The target is a bacterial YhcH/YjgK/YiaL family protein: MILAPLAHAERYLALHPLFSEAFAFLRRFDLDTLAPGIHAVRGDSVFAIVEAAEGRTREAARLESHRRYIDIQLILEGVDEMGWRPLSQCRQPLGDHDEDRDIRFFADAPATWVAAHAGMFCVFFPEDAHAPLVSSGPLRKVVMKVAVDASP

The starting binder is a nanobody (VHH): EVQLVESGGGLVQPGGSLRLSCAASGFTFSDFPLSWVRQAPGKGLEWIGRISKKGKTYYNPSLKSLVTISRDNSKNTLYLQMNSLRAEDTATYYCARQPGGVPYEVDNVNYYAYWGQGTTVTVSS

In silico complex, binder last:
Amino acid sequence: MILAPLAHAERYLALHPLFSEAFAFLRRFDLDTLAPGIHAVRGDSVFAIVEAAEGRTREAARLESHRRYIDIQLILEGVDEMGWRPLSQCRQPLGDHDEDRDIRFFADAPATWVAAHAGMFCVFFPEDAHAPLVSSGPLRKVVMKVAVDASP
Amino acid sequence: EVQLVESGGGLVQPGGSLRLSCAASGFTFSDFPLSWVRQAPGKGLEWIGRISKKGKTYYNPSLKSLVTISRDNSKNTLYLQMNSLRAEDTATYYCARQPGGVPYEVDNVNYYAYWGQGTTVTVSS
Repeated sequence: MILAPLAHAERYLALHPLFSEAFAFLRRFDLDTLAPGIHAVRGDSVFAIVEAAEGRTREAARLESHRRYIDIQLILEGVDEMGWRPLSQCRQPLGDHDEDRDIRFFADAPATWVAAHAGMFCVFFPEDAHAPLVSSGPLRKVVMKVAVDASP
Repeated sequence: EVQLVESGGGLVQPGGSLRLSCAASGFTFSDFPLSWVRQAPGKGLEWIGRISKKGKTYYNPSLKSLVTISRDNSKNTLYLQMNSLRAEDTATYYCARQPGGVPYEVDNVNYYAYWGQGTTVTVSS
């Protein structure tokens, strides 16, 4: 997993062929004005989810993992506290992997918590189980989905 | 590019039945769940239901007795069968698709990226 300011994104572009497109979207001049919901960037290979949330308690948050997509989560407003645990250490699944949603949940406690402030991003690979949206107040964020097996 | 084209709308009498079709192209149809959504005149979008890539169906509870969703992967076609239609079922009907891997509520219309142009159903005597 990665935690960094958006200004440092260039350091990470070599980790995936489509990260340059994903981070280019996150640097859009009009990013803060985008409507909530899905924004296509490159068909099913790169898309953005723009969302606003009220925040939840750590107890309400569950570890989740994705198999087909990498998450790049940029905080626009507020603070998103995110739990993390290596997927190989998750022993308490809450059901099967949902193939349509590309998600599995776990009852395991996070091993680490990080706070992402506005202008910061996290990268979660398929091996990174994460529990996002923990906050004492409202927040806005963009979740980039980058297909693991896609290339330019 | 992803294209979804609805057909089969028209005028139907109350109590009647209608089957809508959605022809899909520009993607591997069998790899994606698909949904039906409607919009009555002057109203917001209302999610009808979804069919998974394996054929499992999920319905809006208020519409479950009215509709049946099916798919034919060999024809790249999604279907909506509507029965016992009422005047309040007058709407434009859309087929819609999420990108793969959207982890949020399937009944939230904001999480659909690909939409057809719609087909209009009018239920009137």

Residues are numbered sequentially along each chain, without an antibody scheme. All structures and binding effects described here are computed, not measured.

The site combines the target's strand residues I38, F47, I49, E51 and Y69 with loops carrying the charged D44, R68, E99, D100 and R101. The nanobody meets it mainly through CDR3, where P99, V102 and Y111 gather around target I38, and R97 forms a salt bridge with target D44. Each round makes one or more swaps in the best binder so far, called the baseline.

The predicted effect of Y104A on binding, judged against the starting design, is neutral. This CDR3 tyrosine lies against target I49 and E51 and hydrogen bonds to E51, while alanine only grazes target R101. Trimming a side chain to alanine shows what it contributes, and in this pose the ring appears to add little. The baseline keeps Y104.

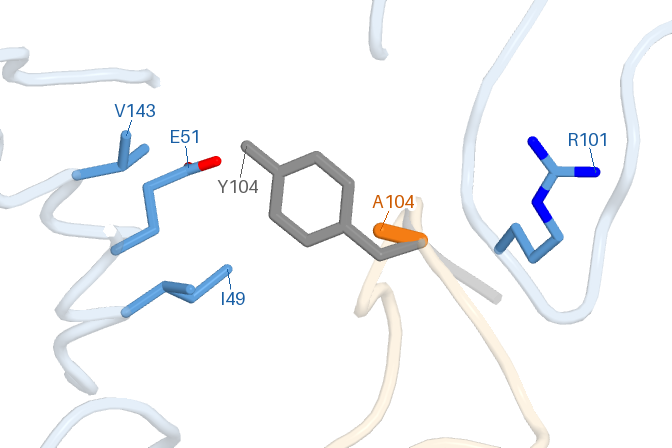
Y104A near target I49, E51 and R101, with the old side chain gray, the new one orange and target residues blue. Throughout, dashed lines are the polar contacts of just the one model drawn; only those that persist from model to model count as bonds in the text.

Predicted affinity following V106W, also in CDR3, turns out higher. Valine has no lasting contact with the target, whereas tryptophan reaches target D100. Elsewhere, binder K53 is no longer near the like charge of target R68, and binder P103 loses its packing against target H66 and K145. The added surface or the eased repulsion may account for the gain. V106W joins the baseline.

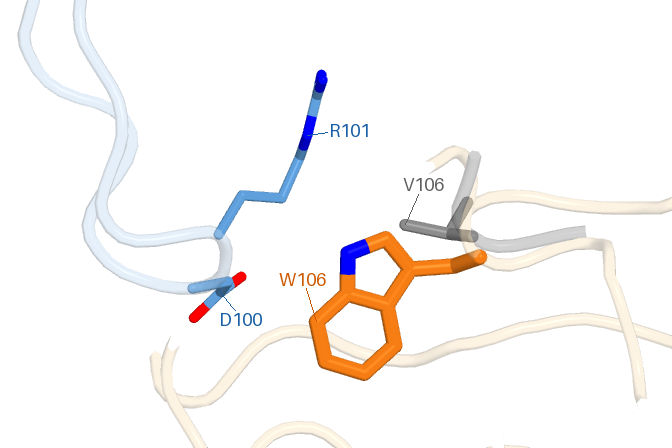
V106W beside target D100 and R101.

If W106Y is introduced, the computed verdict for binding is impairment. Tyrosine rests on target R101 instead of D100, and binder P103 regains target K145. The smaller ring may cover this loop less well, so W106 stays.

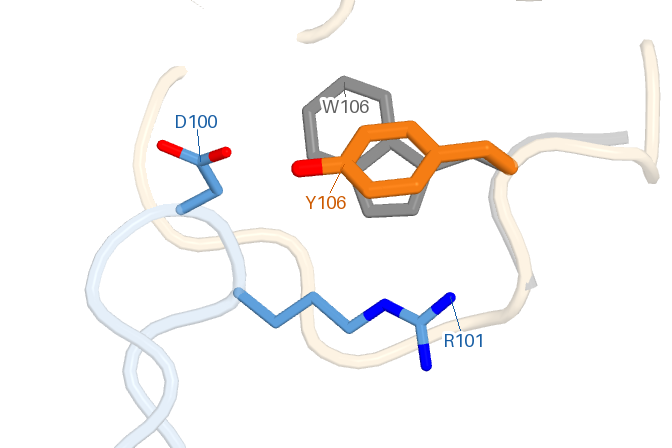
W106Y beside target D100 and R101.

The modelled effect of Y111L on binding is a large reduction. This CDR3 tyrosine spans target G37, I38 and I49, but leucine reaches only I38. Being hydrophobic is apparently not enough here, where a broad, flat ring can cover several residues at once. Y111 is retained.

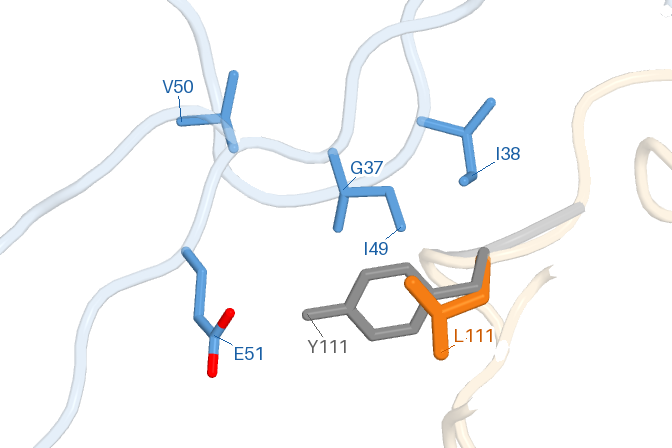
Y111L with target G37, I38 and I49.

Predicted affinity following P99W turns out far lower. Tryptophan keeps the proline's contacts with target I38 and F47, adds A40 and D44, and hydrogen bonds to the backbone of G43. These extra contacts do not explain the loss. Proline restricts the backbone, so it may hold CDR3 in a shape that a bulky replacement disturbs. P99 remains.

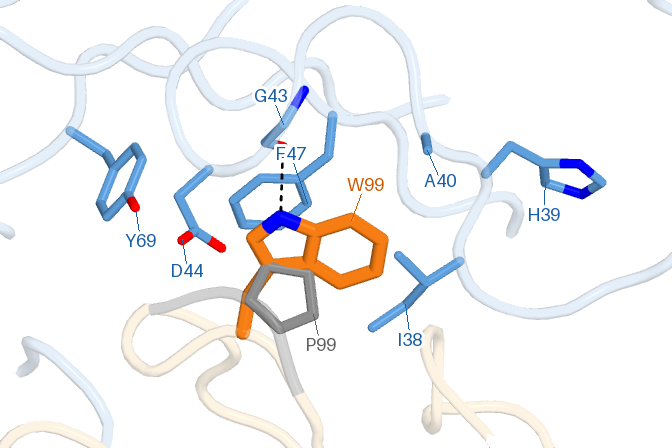
P99W among target I38, A40, G43, D44 and F47.

If V102T is introduced, the prediction is a severe impairment of binding. The CDR3 valine sits on target I38 and F47, and threonine keeps only I38. The two side chains are nearly the same size, but threonine has a hydroxyl in place of a methyl, which probably suits this greasy patch poorly. The baseline keeps V102.

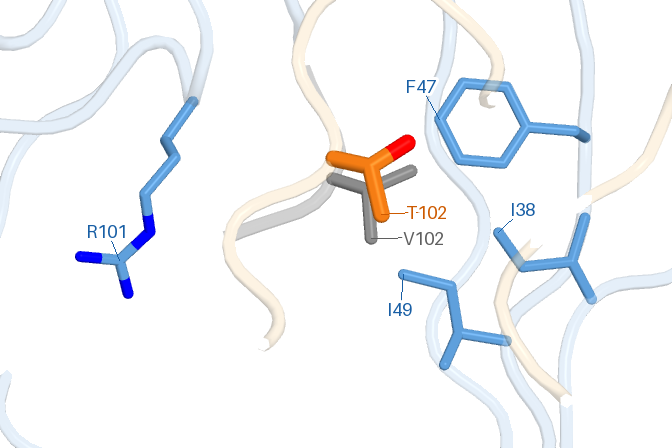
V102T near target I38, F47 and I49.

The computed effect of Y104K on binding, judged against the baseline, is neutral. Lysine trades the tyrosine's packing on target I49 and E51, and its hydrogen bond, for a salt bridge with E51. Binder G101 also gains a backbone hydrogen bond with target D100. Together with the alanine result, this suggests that position 104 is tolerant in the current pose. The swap is not carried forward.

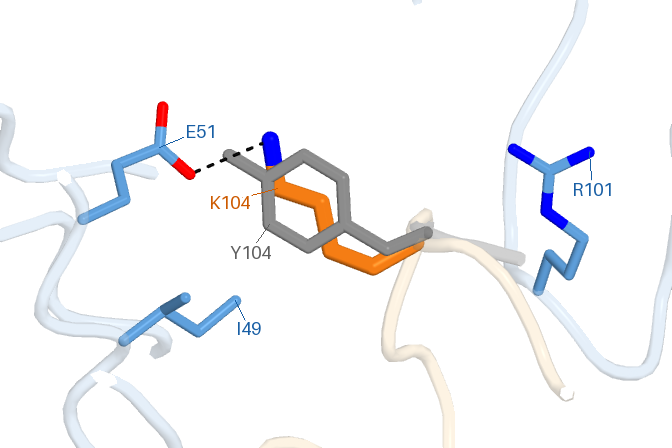
Y104K near target I49, E51 and R101.

Predicted affinity following P99L+Y114T turns out far lower. In the baseline, P99 lies on target I38 and F47, while Y114, at the end of CDR3, just brushes target G43 and D44. The variant cannot be placed reliably on the target, so its contacts are unknown. Losing the proline is a plausible cause, given P99W, but the two swaps cannot be separated and neither is kept.

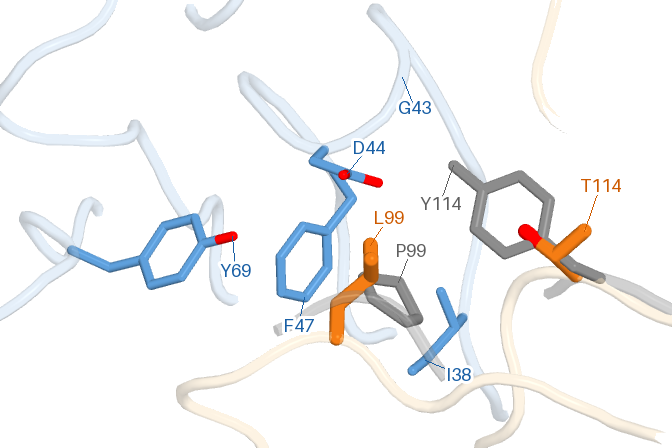
P99L+Y114T with target I38, G43, D44 and F47.

If K53R+W106E is introduced, the modelled verdict for binding is improvement. In CDR2, K53 only skims target E99 and D100. Arginine lies against both, hydrogen bonds to the E99 backbone and forms a salt bridge with D100, although it also nears the positive target R68. At position 106, glutamate gives up the tryptophan's contact with D100 for a salt bridge with target R101, and binder Y104 loses its hydrogen bond to target E51. Matching the loop's charges is a likely benefit, though neither swap can be credited alone. Both enter the baseline.

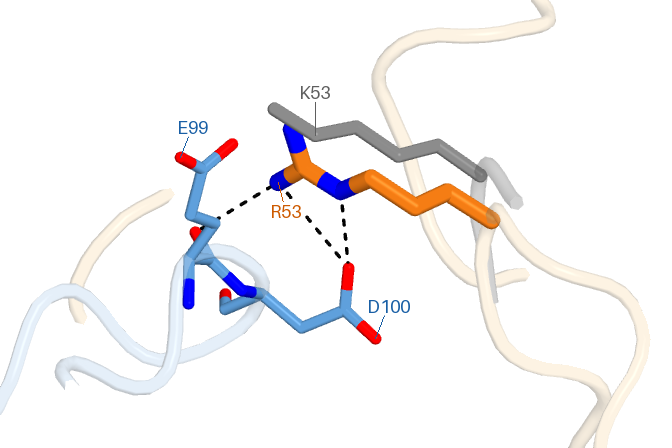
K53R beside target E99 and D100.

The predicted effect of E105K on binding is an improvement. Neither side chain at this CDR3 position holds a steady contact with the target. Binder P103 loses its backbone hydrogen bond to target R101, and binder A113 leaves target I38, so the contacts offer no explanation. Reversing the charge might help at a distance, since the site has many acidic residues. E105K is carried forward.

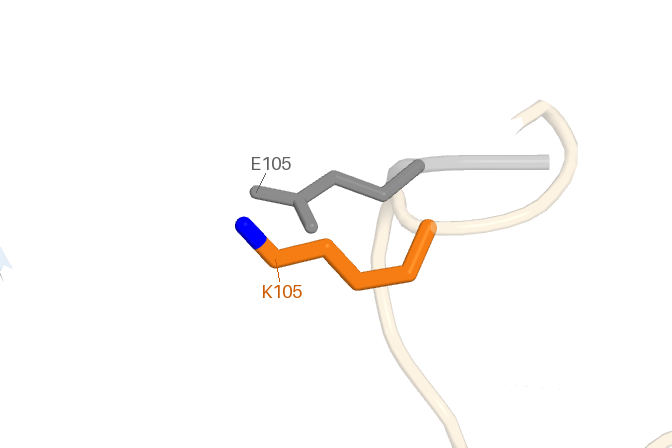
E105K, with no target residue close enough to be drawn.

Computed affinity following G100K, in CDR3, turns out lower. Glycine sits lightly against target D44, F47, R68 and Y69. Lysine gains a salt bridge with target D100 but presses against the like-charged R68. Binder F32 also loses target D44, and binder R53 loses its hydrogen bond to the target E99 backbone. Repulsion and crowding may outweigh the new ion pair, and G100 stays.

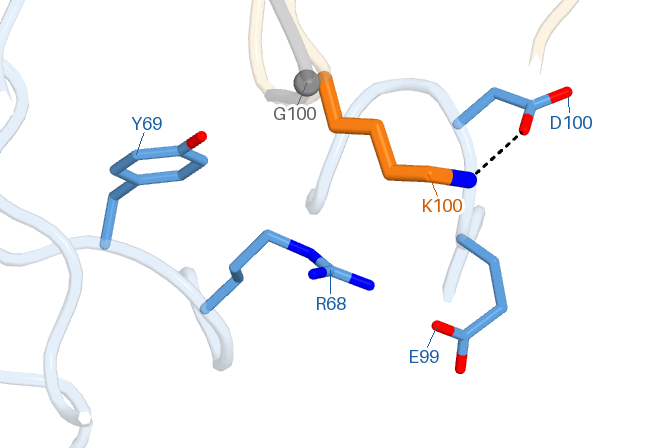
G100K among target R68, Y69, E99 and D100.

If E106N is introduced, binding is predicted to improve. The salt bridge with target R101 disappears, and asparagine makes only glancing contact there. However, binder P103 recovers its packing against target H66 and K145 and its backbone hydrogen bond to R101, while binder R50 is no longer close to that arginine's like charge. A small neutral residue may let the neighboring loop settle better, which could be worth more than the salt bridge. E106N joins the baseline.

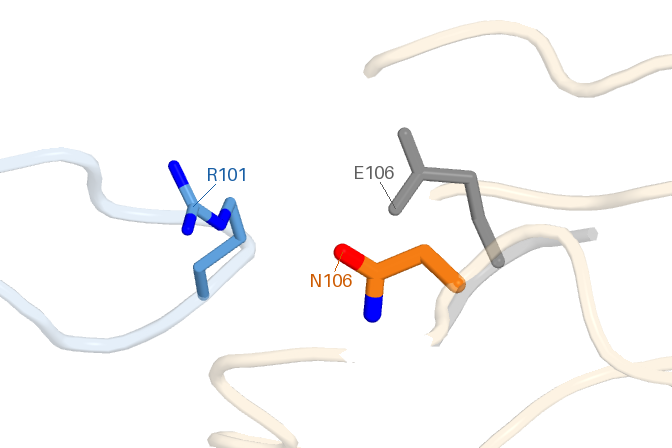
E106N beside target R101.

The modelled effect of Y104K on binding, judged against this newer baseline, is a large reduction. The tyrosine now lies against target E64, I103 and F105 and hydrogen bonds to E64. Lysine abandons these for a salt bridge with target E51, and binder Y114 loses its packing on target D44. The same swap was neutral earlier, so the ring seems to matter more in its new location. A result obtained on one baseline need not hold on another. Y104 is retained.

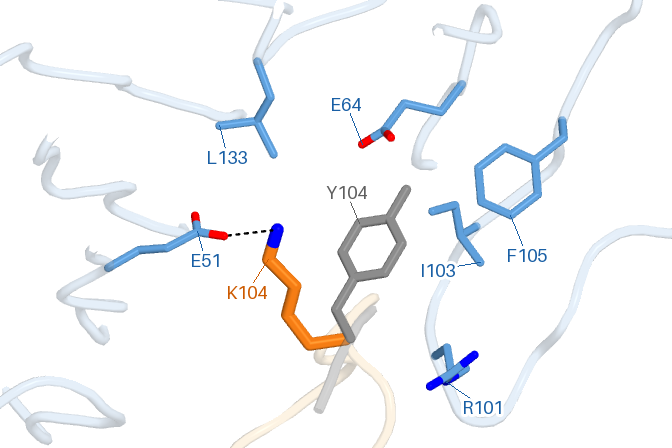
Y104K with target E51, E64, I103 and F105.

Predicted affinity following G101S turns out far lower. This CDR3 glycine lightly touches a cluster of target residues, including F47, Y69 and K145. Serine leans on Y69 and K145 and hydrogen bonds to K145, and new hydrogen bonds appear nearby. Yet binder V102 comes off target I38 and F47, and binder G100 loses its backbone bond to Y69. Even a small side chain seems to shift the loop away from the hydrophobic patch. G101 remains.

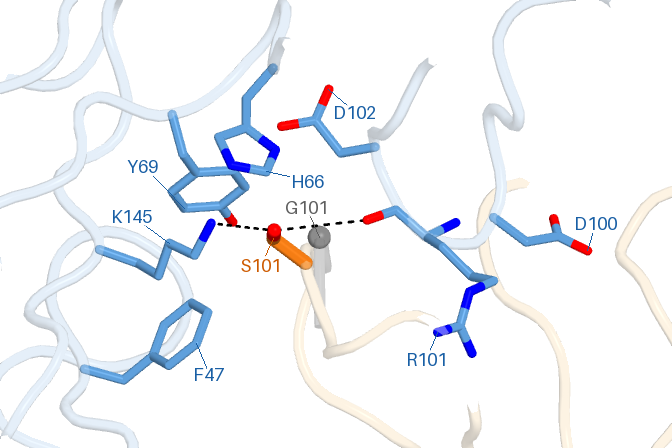
G101S among target F47, Y69, R101 and K145.

If P33V+Y111W is introduced, the computed verdict for binding is severe impairment. In CDR1, valine touches target D100 as proline does, and tryptophan covers the same target G37, I38 and I49 as tyrosine. The differences lie elsewhere: binder P103 loses target H66 and I103, binder R53 loses its backbone hydrogen bond to target D100, and binder Y104 regains target I49 and E51. The loops may be seated less well, but the blame cannot be assigned to either swap. Both are dropped.

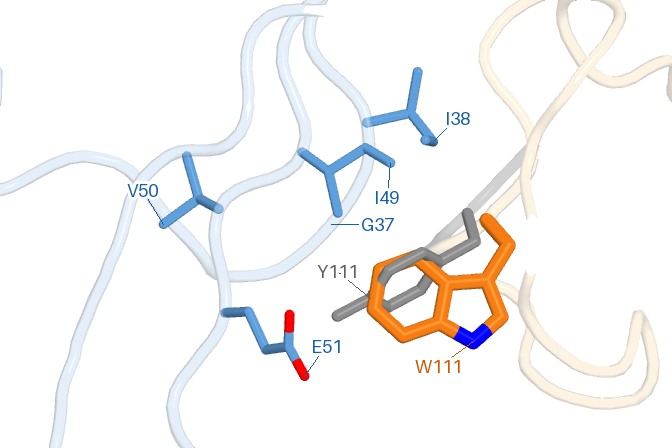
Y111W with target G37, I38 and I49.

The best design overall carries K53R+E105K+V106N. It is predicted to bind far better than the starting nanobody, and its interface is modelled with confidence. Its sequence is: EVQLVESGGGLVQPGGSLRLSCAASGFTFSDFPLSWVRQAPGKGLEWIGRISRKGKTYYNPSLKSLVTISRDNSKNTLYLQMNSLRAEDTATYYCARQPGGVPYKNDNVNYYAYWGQGTTVTVSS

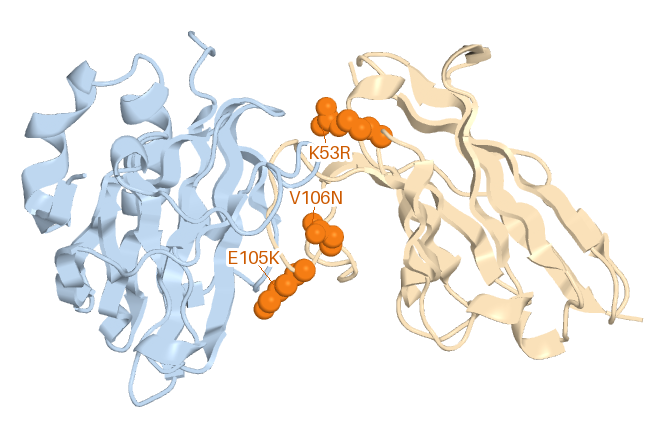
The final complex, with the target pale blue, the binder pale orange and the side chains that differ from the start as orange spheres.

Against this target, the predictions favor a binder that covers the hydrophobic patch of target I38, F47 and I49 with proline at 99, valine at 102 and tyrosine at 111. Glycines at binder 100 and 101 appear to let CDR3 fit closely, with P103 against target H66, I103 and K145. Tyrosine is preferred to lysine at binder 104 once it reaches target E64, I103 and F105. Around this core, the favored design pairs binder R53 with target E99 and D100, keeps the untested R97 salt bridge to target D44, and has a positive side chain at 105 and a small neutral one at 106. The predictions argue against replacing P99, making 102 polar, shrinking 111 to leucine or adding side chains at 100 and 101, even when the swap brings a new hydrogen bond or salt bridge.